# Nanobody design against a bacterial DUF192 domain-containing protein

The target is a DUF192 domain-containing protein from Bacteria: MQTTTLTTADGTLVCSSCLLAIRPWQRLRGLLGRSGLAAGEGMYFRPAGSIHMFFMRFAIDAIFLDRDLNVIDVERGLQPWKMASRRGAKVVIEVADGAAAGVQTGDRLVLGTIEG

The starting binder is a nanobody, numbered sequentially along its chain: QVQLQESGGGLVQAGGSLTLSCAVSGLTFSTLNSGWFRQAPGKEREFVAAINSDGDYTYYTDSVKGRFTISRDNAKNTVFLQMNSLKPEDTAVYYCAAVPLGSRGARSALSYFDYWGQGTQVTVSS

Folding the sequences together gives this model.
């Protein structure tokens, strides 16, 4: 699975190793089966407008973005078996619980070089 | 074609116990994640408990933790819900549900699960 970095437009690192879930089966699997996320790990889901935590083992922060990667909102500390959505979201990024602390509504995110 | 058939529902006094069973056919049961939902009169169907295909992950809604236990027997293609210390608030139709790998675009737990049983009535009298 390909990886990238994610930063805010002003250079704040959001995710140093963000997996790209861009094929249908990658999006279906997501983070299932994992026991956690390390700091700097994440998953980028495109297309996506909502997130559910069914069968997840740990909490995450979810960043909701439009198609141009403008932050619509952030759901912080989303727990197993909860769900969230935001109208207009075309991309969802899952990062470790607390790792989206520097991300605010209205920020624009930038993808780094795609590896893999 | 996939079929889920619940059984074990009935009338029980408060404080009592029931075991629900869900027999699954038409798919490889050992690859399915499963769950139980319930719908009380006039209310939306709500999540109760879930178990993964291996049986090593379980999750319960808060109102049933410590009282209900989900389990599975892959040799019998069956999911169970043991319900202890039953309360009148547990009165509902109970539904078994299953999914091999659900959609990340699901809008609710109800839309995440692909296969559903027809339900079994549980009535808890005071």
């Amino acid at each position: 699975m390909q990886t990238t970095t994610l930063t805010t437009a002003d250079g704040t690192l959001v995710c140093s190793s963000c997996l790209l879930a861009i094929r249908p089966w990658q999006r279906l699997r997501g983070l299932l089966g994992r026991s956690g996320l390390a700091a700097g790990e994440g998953m980028y889901f495109r297309p996506a407008g909502s997130i559910h935590m069914f069968f997840m083992r740990f909490a995450i922060d979810a960043i909701f973005l439009d198609r141009d990667l403008n932050v619509i909102d952030v759901e912080r500390g989303l727990q197993p078996w909860k769900m969230a959505s935001r109208r207009g979201a075309k991309v969802v990024i899952e990062v470790a619980d607390g790792a989206a602390a520097g991300v605010q509504t209205g920020d624009r995110l930038v993808l780094g070089t795609i590896e893999g | 074609q996939v079929q889920l058939q619940e059984s074990g529902g009935g009338l029980v006094q408060a404080g009592g116990s029931l075991t629900l069973s869900c027999a699954v056919s038409g798919l490889t049961f050992s690859t399915l994640n499963s769950g139980w939902f319930r719908q009380a009169p006039g209310k939306e169907r709500e999540f109760v408990a879930a178990i993964n295909s291996d049986g090593d992950y379980t999750y319960y809604t808060d109102s049933v933790k410590g009282r209900f236990t989900i389990s599975r027997d892959n040799a019998k293609n069956t999911v169970f819900l043991q319900m202890n210390s039953l309360k009148p608030e547990d009165t509902a139709v109970y539904y078994c549900a299953a999914v091999p790998l659900g959609s990340r675009g699901a809008r609710s737990a109800l839309s995440y699960f692909d296969y559903w049983g027809q339900g079994t009535q549980v009535t808890v009298s005071s």

All structures and binding outcomes here are computational predictions rather than experimental observations.

## The binder's CDR2 and CDR3 loops

What happens when Gly102Asp and Ser103Ala are made together in the binder's CDR3? The starting design, our baseline, has no reliable placement on the target, so neither old residue has known contacts. This trial underperforms in silico. The variant adds a negative charge and removes a hydroxyl, but it cannot be placed reliably either, leaving no contacts to explain the result.

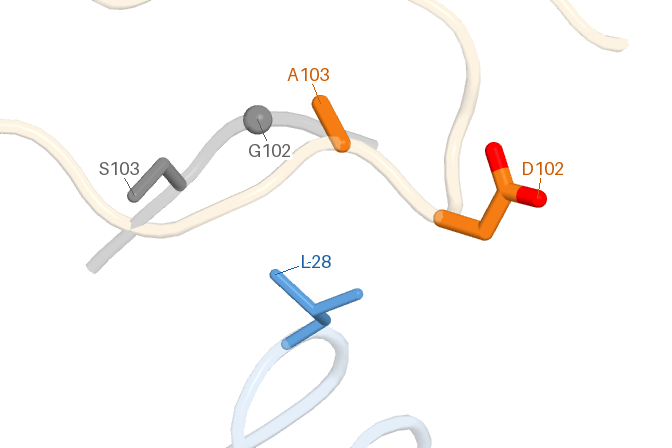
Gly102Asp and Ser103Ala near target Leu28, with the old binder laid onto the new pose; old side chains are gray, new ones orange and target residues blue. These views use one predicted model apiece and draw its polar contacts as dashes; only those that persist from model to model count as bonds in the text.

Suppose Gly102Asp is paired with Leu101Met instead? This exchanges a branched side chain for a more flexible one next door in CDR3, where the old residues have no established partners. The pair also underperforms in silico, and its position on the target remains uncertain.

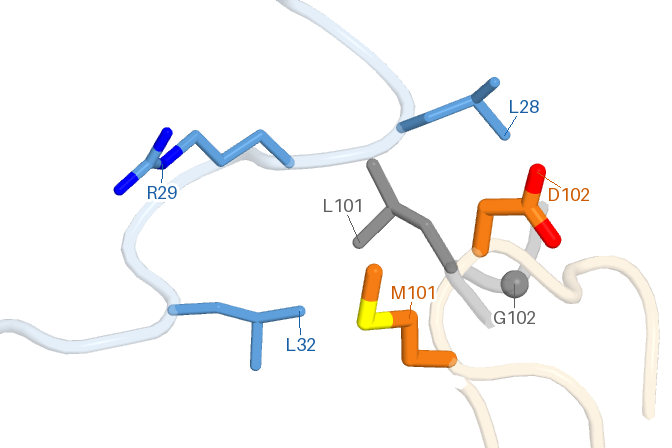
Leu101Met and Gly102Asp with target Leu28, Arg29 and Leu32.

How about one replacement in each loop, Tyr57Asn in CDR2 and Ala106Met in CDR3? Neither the tyrosine nor the alanine has assignable contacts. In silico, the variant underperforms the baseline. It loses an aromatic ring in one place and gains bulk in another, but without a credible complex we cannot say which matters.

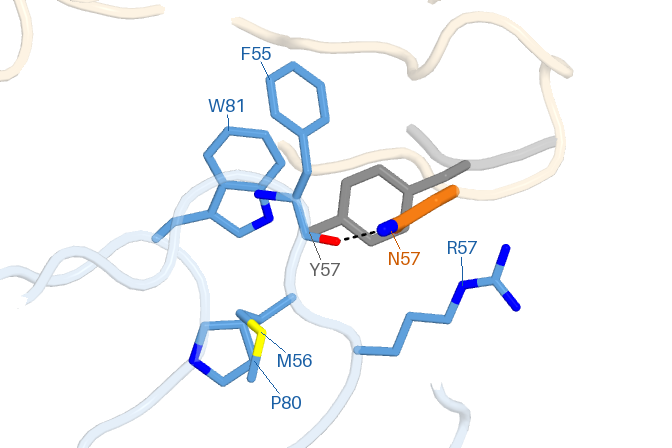
Tyr57Asn with target Phe55, Met56, Arg57, Pro80 and Trp81.

What do Tyr59Phe in CDR2 and Tyr112Thr in CDR3 do? The first removes only a hydroxyl and the second a whole ring, from tyrosines whose partners are undetermined. The result is a design that underperforms in silico. No dependable binding mode emerges to show why.

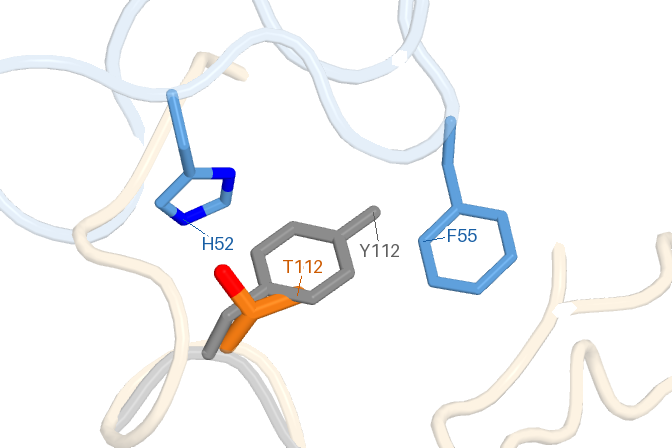
Tyr112Thr with target His52 and Phe55, the old binder laid onto the new pose.

What if Tyr57Met in CDR2 accompanies Leu101Lys in CDR3? A ring becomes a flexible nonpolar chain and a leucine becomes positively charged, again with no original contacts to consult. This combination underperforms in silico. Its placement is unresolved, so the cause is too.

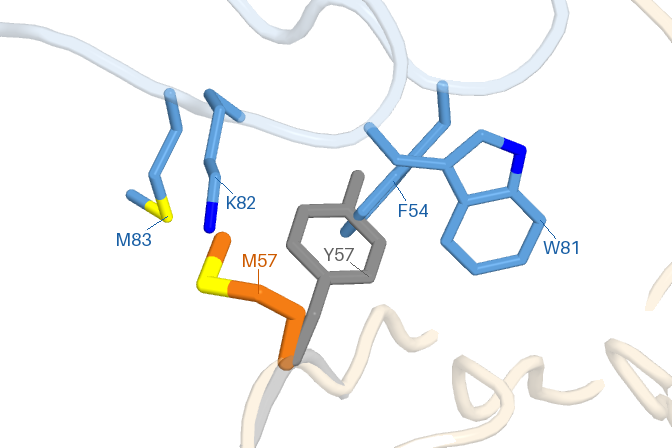
Tyr57Met with target Phe54, Trp81, Lys82 and Met83, the old binder laid onto the new pose.

Where do Tyr59Met in CDR2 and Ala109Leu in CDR3 lead? Both old residues lack defined contacts in the baseline. The variant performs about the same in silico and is not kept. With no trustworthy pose, we cannot tell whether both replacements are neutral or one offsets the other.

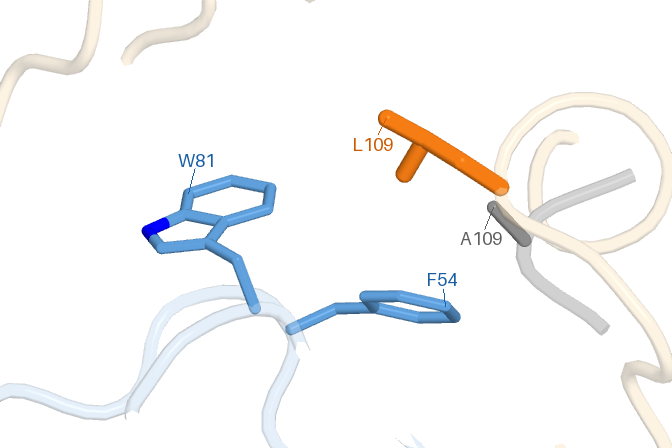
Ala109Leu with target Phe54 and Trp81.

What does Val99Ile do alongside Gly102Asp and Ser103Ala? All three sit in CDR3, where the original residues still have no identifiable partners. The trio underperforms in silico and yields no convincing complex to interpret. The starting design remains the baseline.

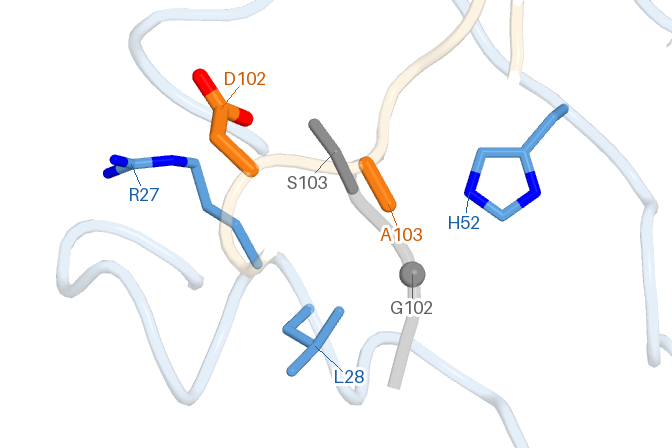
Gly102Asp and Ser103Ala with target Arg27, Leu28 and His52.

And if Leu101Met is combined with Ala109Leu? These CDR3 replacements keep both positions nonpolar, and neither Leu101 nor Ala109 has established contacts. This trial outperforms the baseline in silico, and both replacements are carried forward.

The binder now has a credible pose. Its Leu109 rests against target Phe54 and Trp81, while its Met101 only grazes target Leu32. Leucine plausibly covers these aromatic surfaces better than alanine can. Yet each replacement has appeared with another partner without helping, so the gain belongs to the pair.

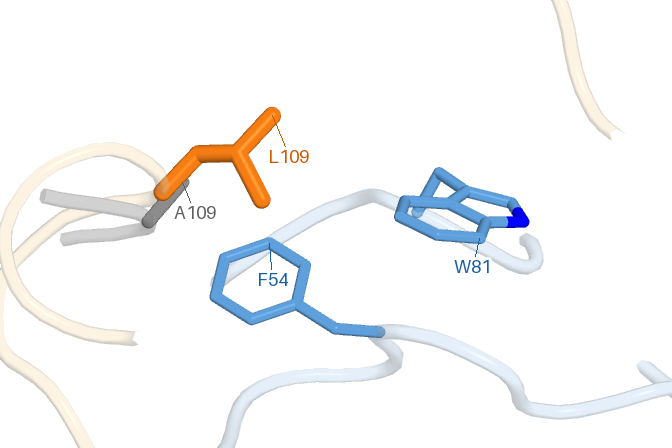
Ala109Leu with target Phe54 and Trp81.

## Around the target's Phe45, Ser50 and Phe55

What follows from Ile51Glu in CDR2 and Arg107Gly in CDR3? In the new baseline, binder Ile51 only brushes target Phe55, and binder Arg107 makes slight contact with target Met83. The variant outperforms in silico and becomes the baseline, with both replacements.

Glu51 remains as marginal to target Phe55 as the isoleucine was. Gly107, however, hydrogen-bonds through its backbone to target Ser50, including a backbone-to-backbone bond. Losing a long side chain may let the loop lie closer to that target strand, although this trial does not isolate the glycine.

The pose also shifts. Binder Phe47, in the framework, moves from target Trp81 to Phe54. Binder Tyr57 gains packing against target Met56, and binder Arg104 against target Met43. Meanwhile binder Leu109 leaves target Trp81, and binder Tyr112 leaves target Phe54.

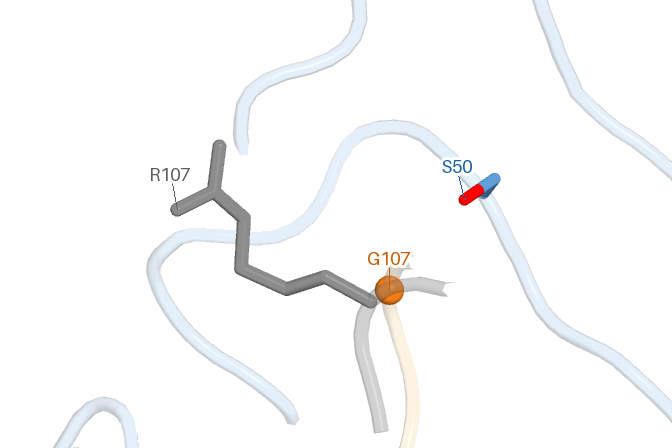
Arg107Gly with target Ser50, the old binder laid onto the new pose.

How does this interface respond to Tyr57Phe and Leu109Lys? In CDR2, Tyr57 lies against target Phe55, Met56, Arg57 and Trp81, and hydrogen-bonds to Trp81 and the Met56 backbone. In CDR3, Leu109 sits against target His52 and Phe54. The variant underperforms by a wide margin in silico.

It can no longer be placed reliably. Phenylalanine keeps the ring but lacks the hydroxyl needed for side-chain hydrogen bonds, and lysine brings a charge to a spot that held a nonpolar group. Either could account for the loss.

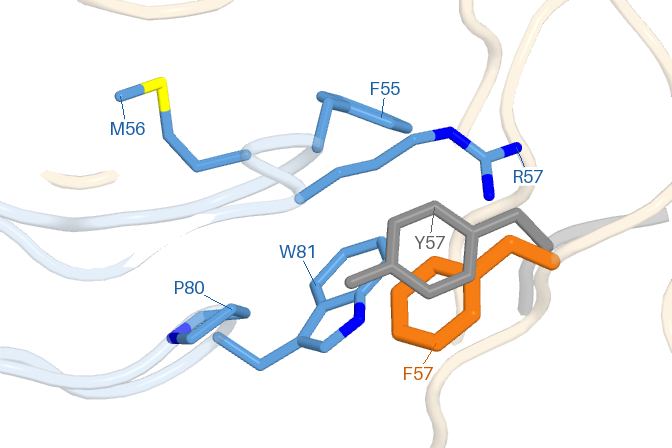
Tyr57Phe laid onto the baseline pose, with target Phe55, Met56, Arg57, Pro80 and Trp81.

What about two isoleucines in CDR3, Ala106Ile and Leu109Ile? Binder Ala106 nestles against target Phe45, and binder Leu109 against target His52 and Phe54. In silico, this pair heavily underperforms the baseline, and the pose is lost.

Both sites remain nonpolar, so shape is the likelier problem. Isoleucine is much larger than alanine and, unlike leucine, branches right beside the backbone. It may crowd target Phe45, alter the course of the loop, or both.

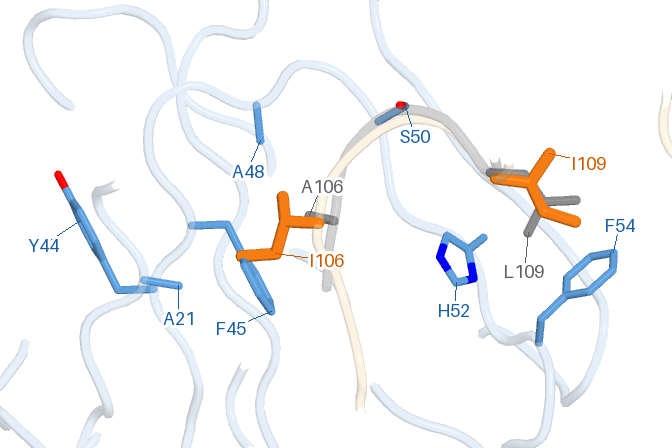
Ala106Ile and Leu109Ile laid onto the baseline pose, with target residues including Phe45, Ala48, Ser50, His52 and Phe54.

What happens with Gly102Met and the modest replacement Ala106Ser, both in CDR3? Binder Gly102 skims target Leu28, Arg29, Gly30 and Leu32, while binder Ala106 contacts the target Phe45 ring. The design underperforms severely in silico.

No reliable complex survives. Methionine may be too long, or too nonpolar, for the turn around target Gly30, and serine puts a polar hydroxyl where a methyl group met an aromatic ring. The trial cannot separate these explanations.

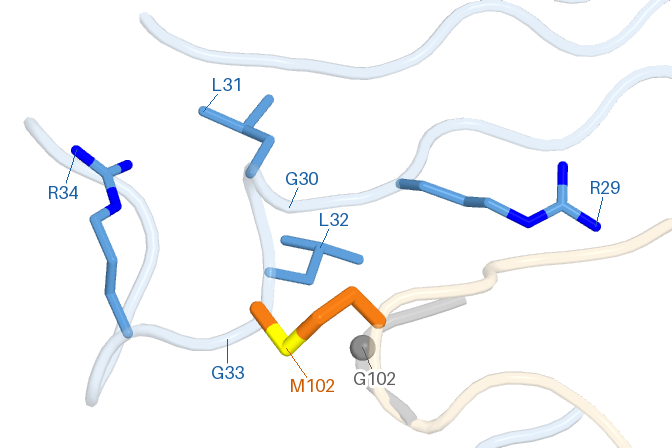
Gly102Met laid onto the baseline pose, with the target stretch from Arg29 to Arg34.

What do the added rings of Ala50Tyr in CDR2 and Gly105Tyr in CDR3 do? Binder Ala50 lies against target Phe55 and Trp81, and binder Gly105 lightly touches target Phe45 and His52. Here the variant falls far short, underperforming in silico with no dependable pose.

Aromatic neighbours do not guarantee space for another ring. These small residues probably allow the surfaces to approach closely, and a tyrosine at either site could hold them apart.

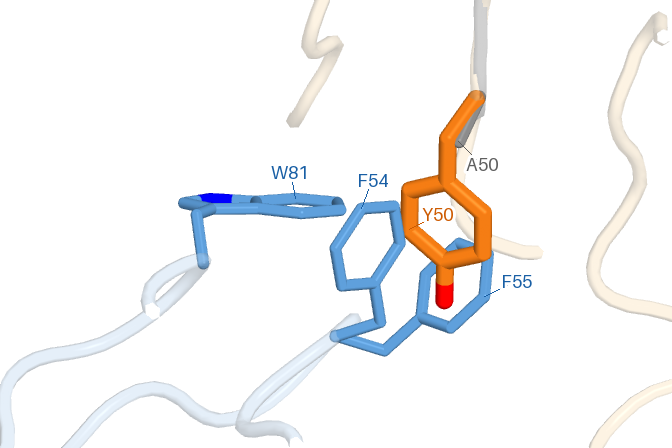
Ala50Tyr laid onto the baseline pose, with target Phe54, Phe55 and Trp81.

## The target's Trp25 loop and neighbouring surfaces

How does the baseline take Val99Ile, Gly102Asp and Asp114Ala, all in CDR3? Binder Val99 just reaches target Phe55, and Gly102 skims the target's Leu28, Arg29, Gly30 and Leu32. Binder Asp114 forms salt bridges with target Arg27 and Arg29. This trial outperforms by a large margin in silico, and all three replacements enter the baseline.

Ile99 and Ala114 now both pack against target Trp25. Asp102 makes a backbone-to-backbone hydrogen bond with target Leu28, taking over from binder Arg104. It also lies against target Arg29 and Gly30 and hydrogen-bonds to the backbone of Gly30 and Leu32. Nearby, binder Pro100 gains contact with target Trp25 and Arg27, and the backbone of binder Met101 bonds to target Arg27.

A short carboxylate is well suited to accepting hydrogen bonds from backbone amides where a loop enters a helix. Those bonds and the nonpolar cover over Trp25 may outweigh the lost salt bridges. But Gly102Asp, even with Val99Ile, belonged to underperforming variants of the starting design. Any benefit therefore seems to depend on the rest of the binder, and no single replacement can take the credit.

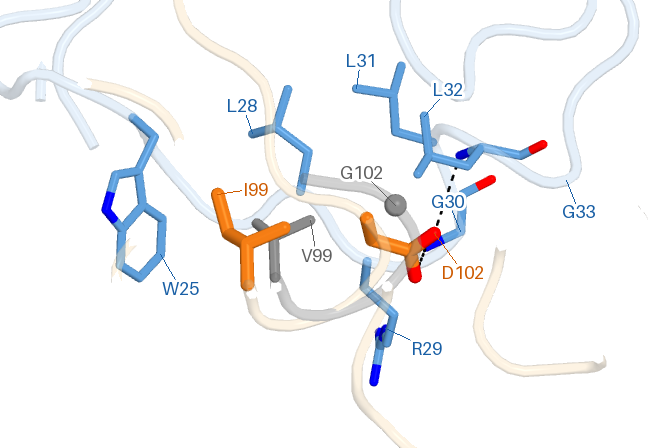
Val99Ile and Gly102Asp with target Trp25 and the stretch from Leu28 to Gly33.

What comes of Asn33Ile in CDR1, Asn52Thr in CDR2 and Ala106Ile in CDR3? Binder Asn33 rests on target Phe55, Asn52 lightly touches target Phe55 and Arg57, and Ala106 still meets target Phe45. The variant greatly underperforms in silico, loses its reliable placement and is not kept.

All three new side chains branch close to the backbone and may fit poorly. Ala106Ile has now appeared in two large setbacks, which suggests little spare room beside target Phe45, although it never appears alone.

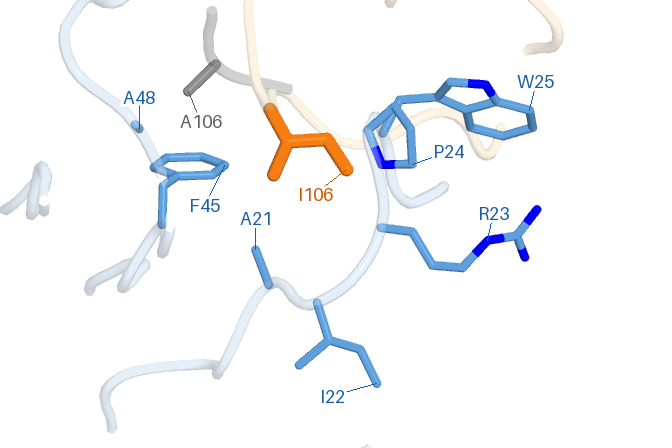
Ala106Ile laid onto the baseline pose, with the target stretch from Ala21 to Trp25, Phe45 and Ala48.

## The interface as a whole

The best design overall carries Ile51Glu, Val99Ile, Leu101Met, Gly102Asp, Arg107Gly, Ala109Leu and Asp114Ala. It far outperforms the start in silico, and its interface is predicted with confidence.

Its sequence is: QVQLQESGGGLVQAGGSLTLSCAVSGLTFSTLNSGWFRQAPGKEREFVAAENSDGDYTYYTDSVKGRFTISRDNAKNTVFLQMNSLKPEDTAVYYCAAIPMDSRGAGSLLSYFAYWGQGTQVTVSS

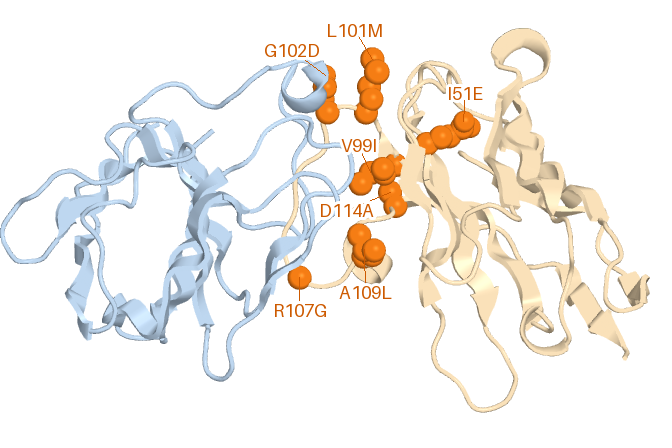
The final complex, with the target pale blue, the binder pale orange and side chains that differ from the start shown as orange spheres.

So what does this target want from a binder? The predictions favor aromatic and nonpolar cover for its exposed rings. Around target Phe54, Phe55 and Trp81, that comes from binder Phe47, Ala50, Tyr57, Tyr59, Leu109, Tyr112 and Phe113, with Tyr57 also supplying hydrogen bonds. Target Trp25 is covered by binder Ile99, Pro100, Ser103, Tyr112 and Ala114.

The predictions also favor a CDR3 that bonds closely to the target's backbone. Binder Asp102 offers a short acidic side chain at the turn from target Leu28 to Leu32, while Gly105 and Gly107 bring their own backbones to target His52 and Ser50. Binder Arg104 supplies both a long chain, against target Leu31, Met43, Ile51 and Met56, and a positive charge for target Glu94. Binder Asp56 makes a further salt bridge with target Arg57.

Since the replacements always come in combination, the cautions are inferences. The predictions favor avoiding bulk at binder positions 50, 105 and 107, a long nonpolar chain at 102, larger or polar residues at 106, charge or branching beside the backbone at 109, and loss of the Tyr57 hydroxyl.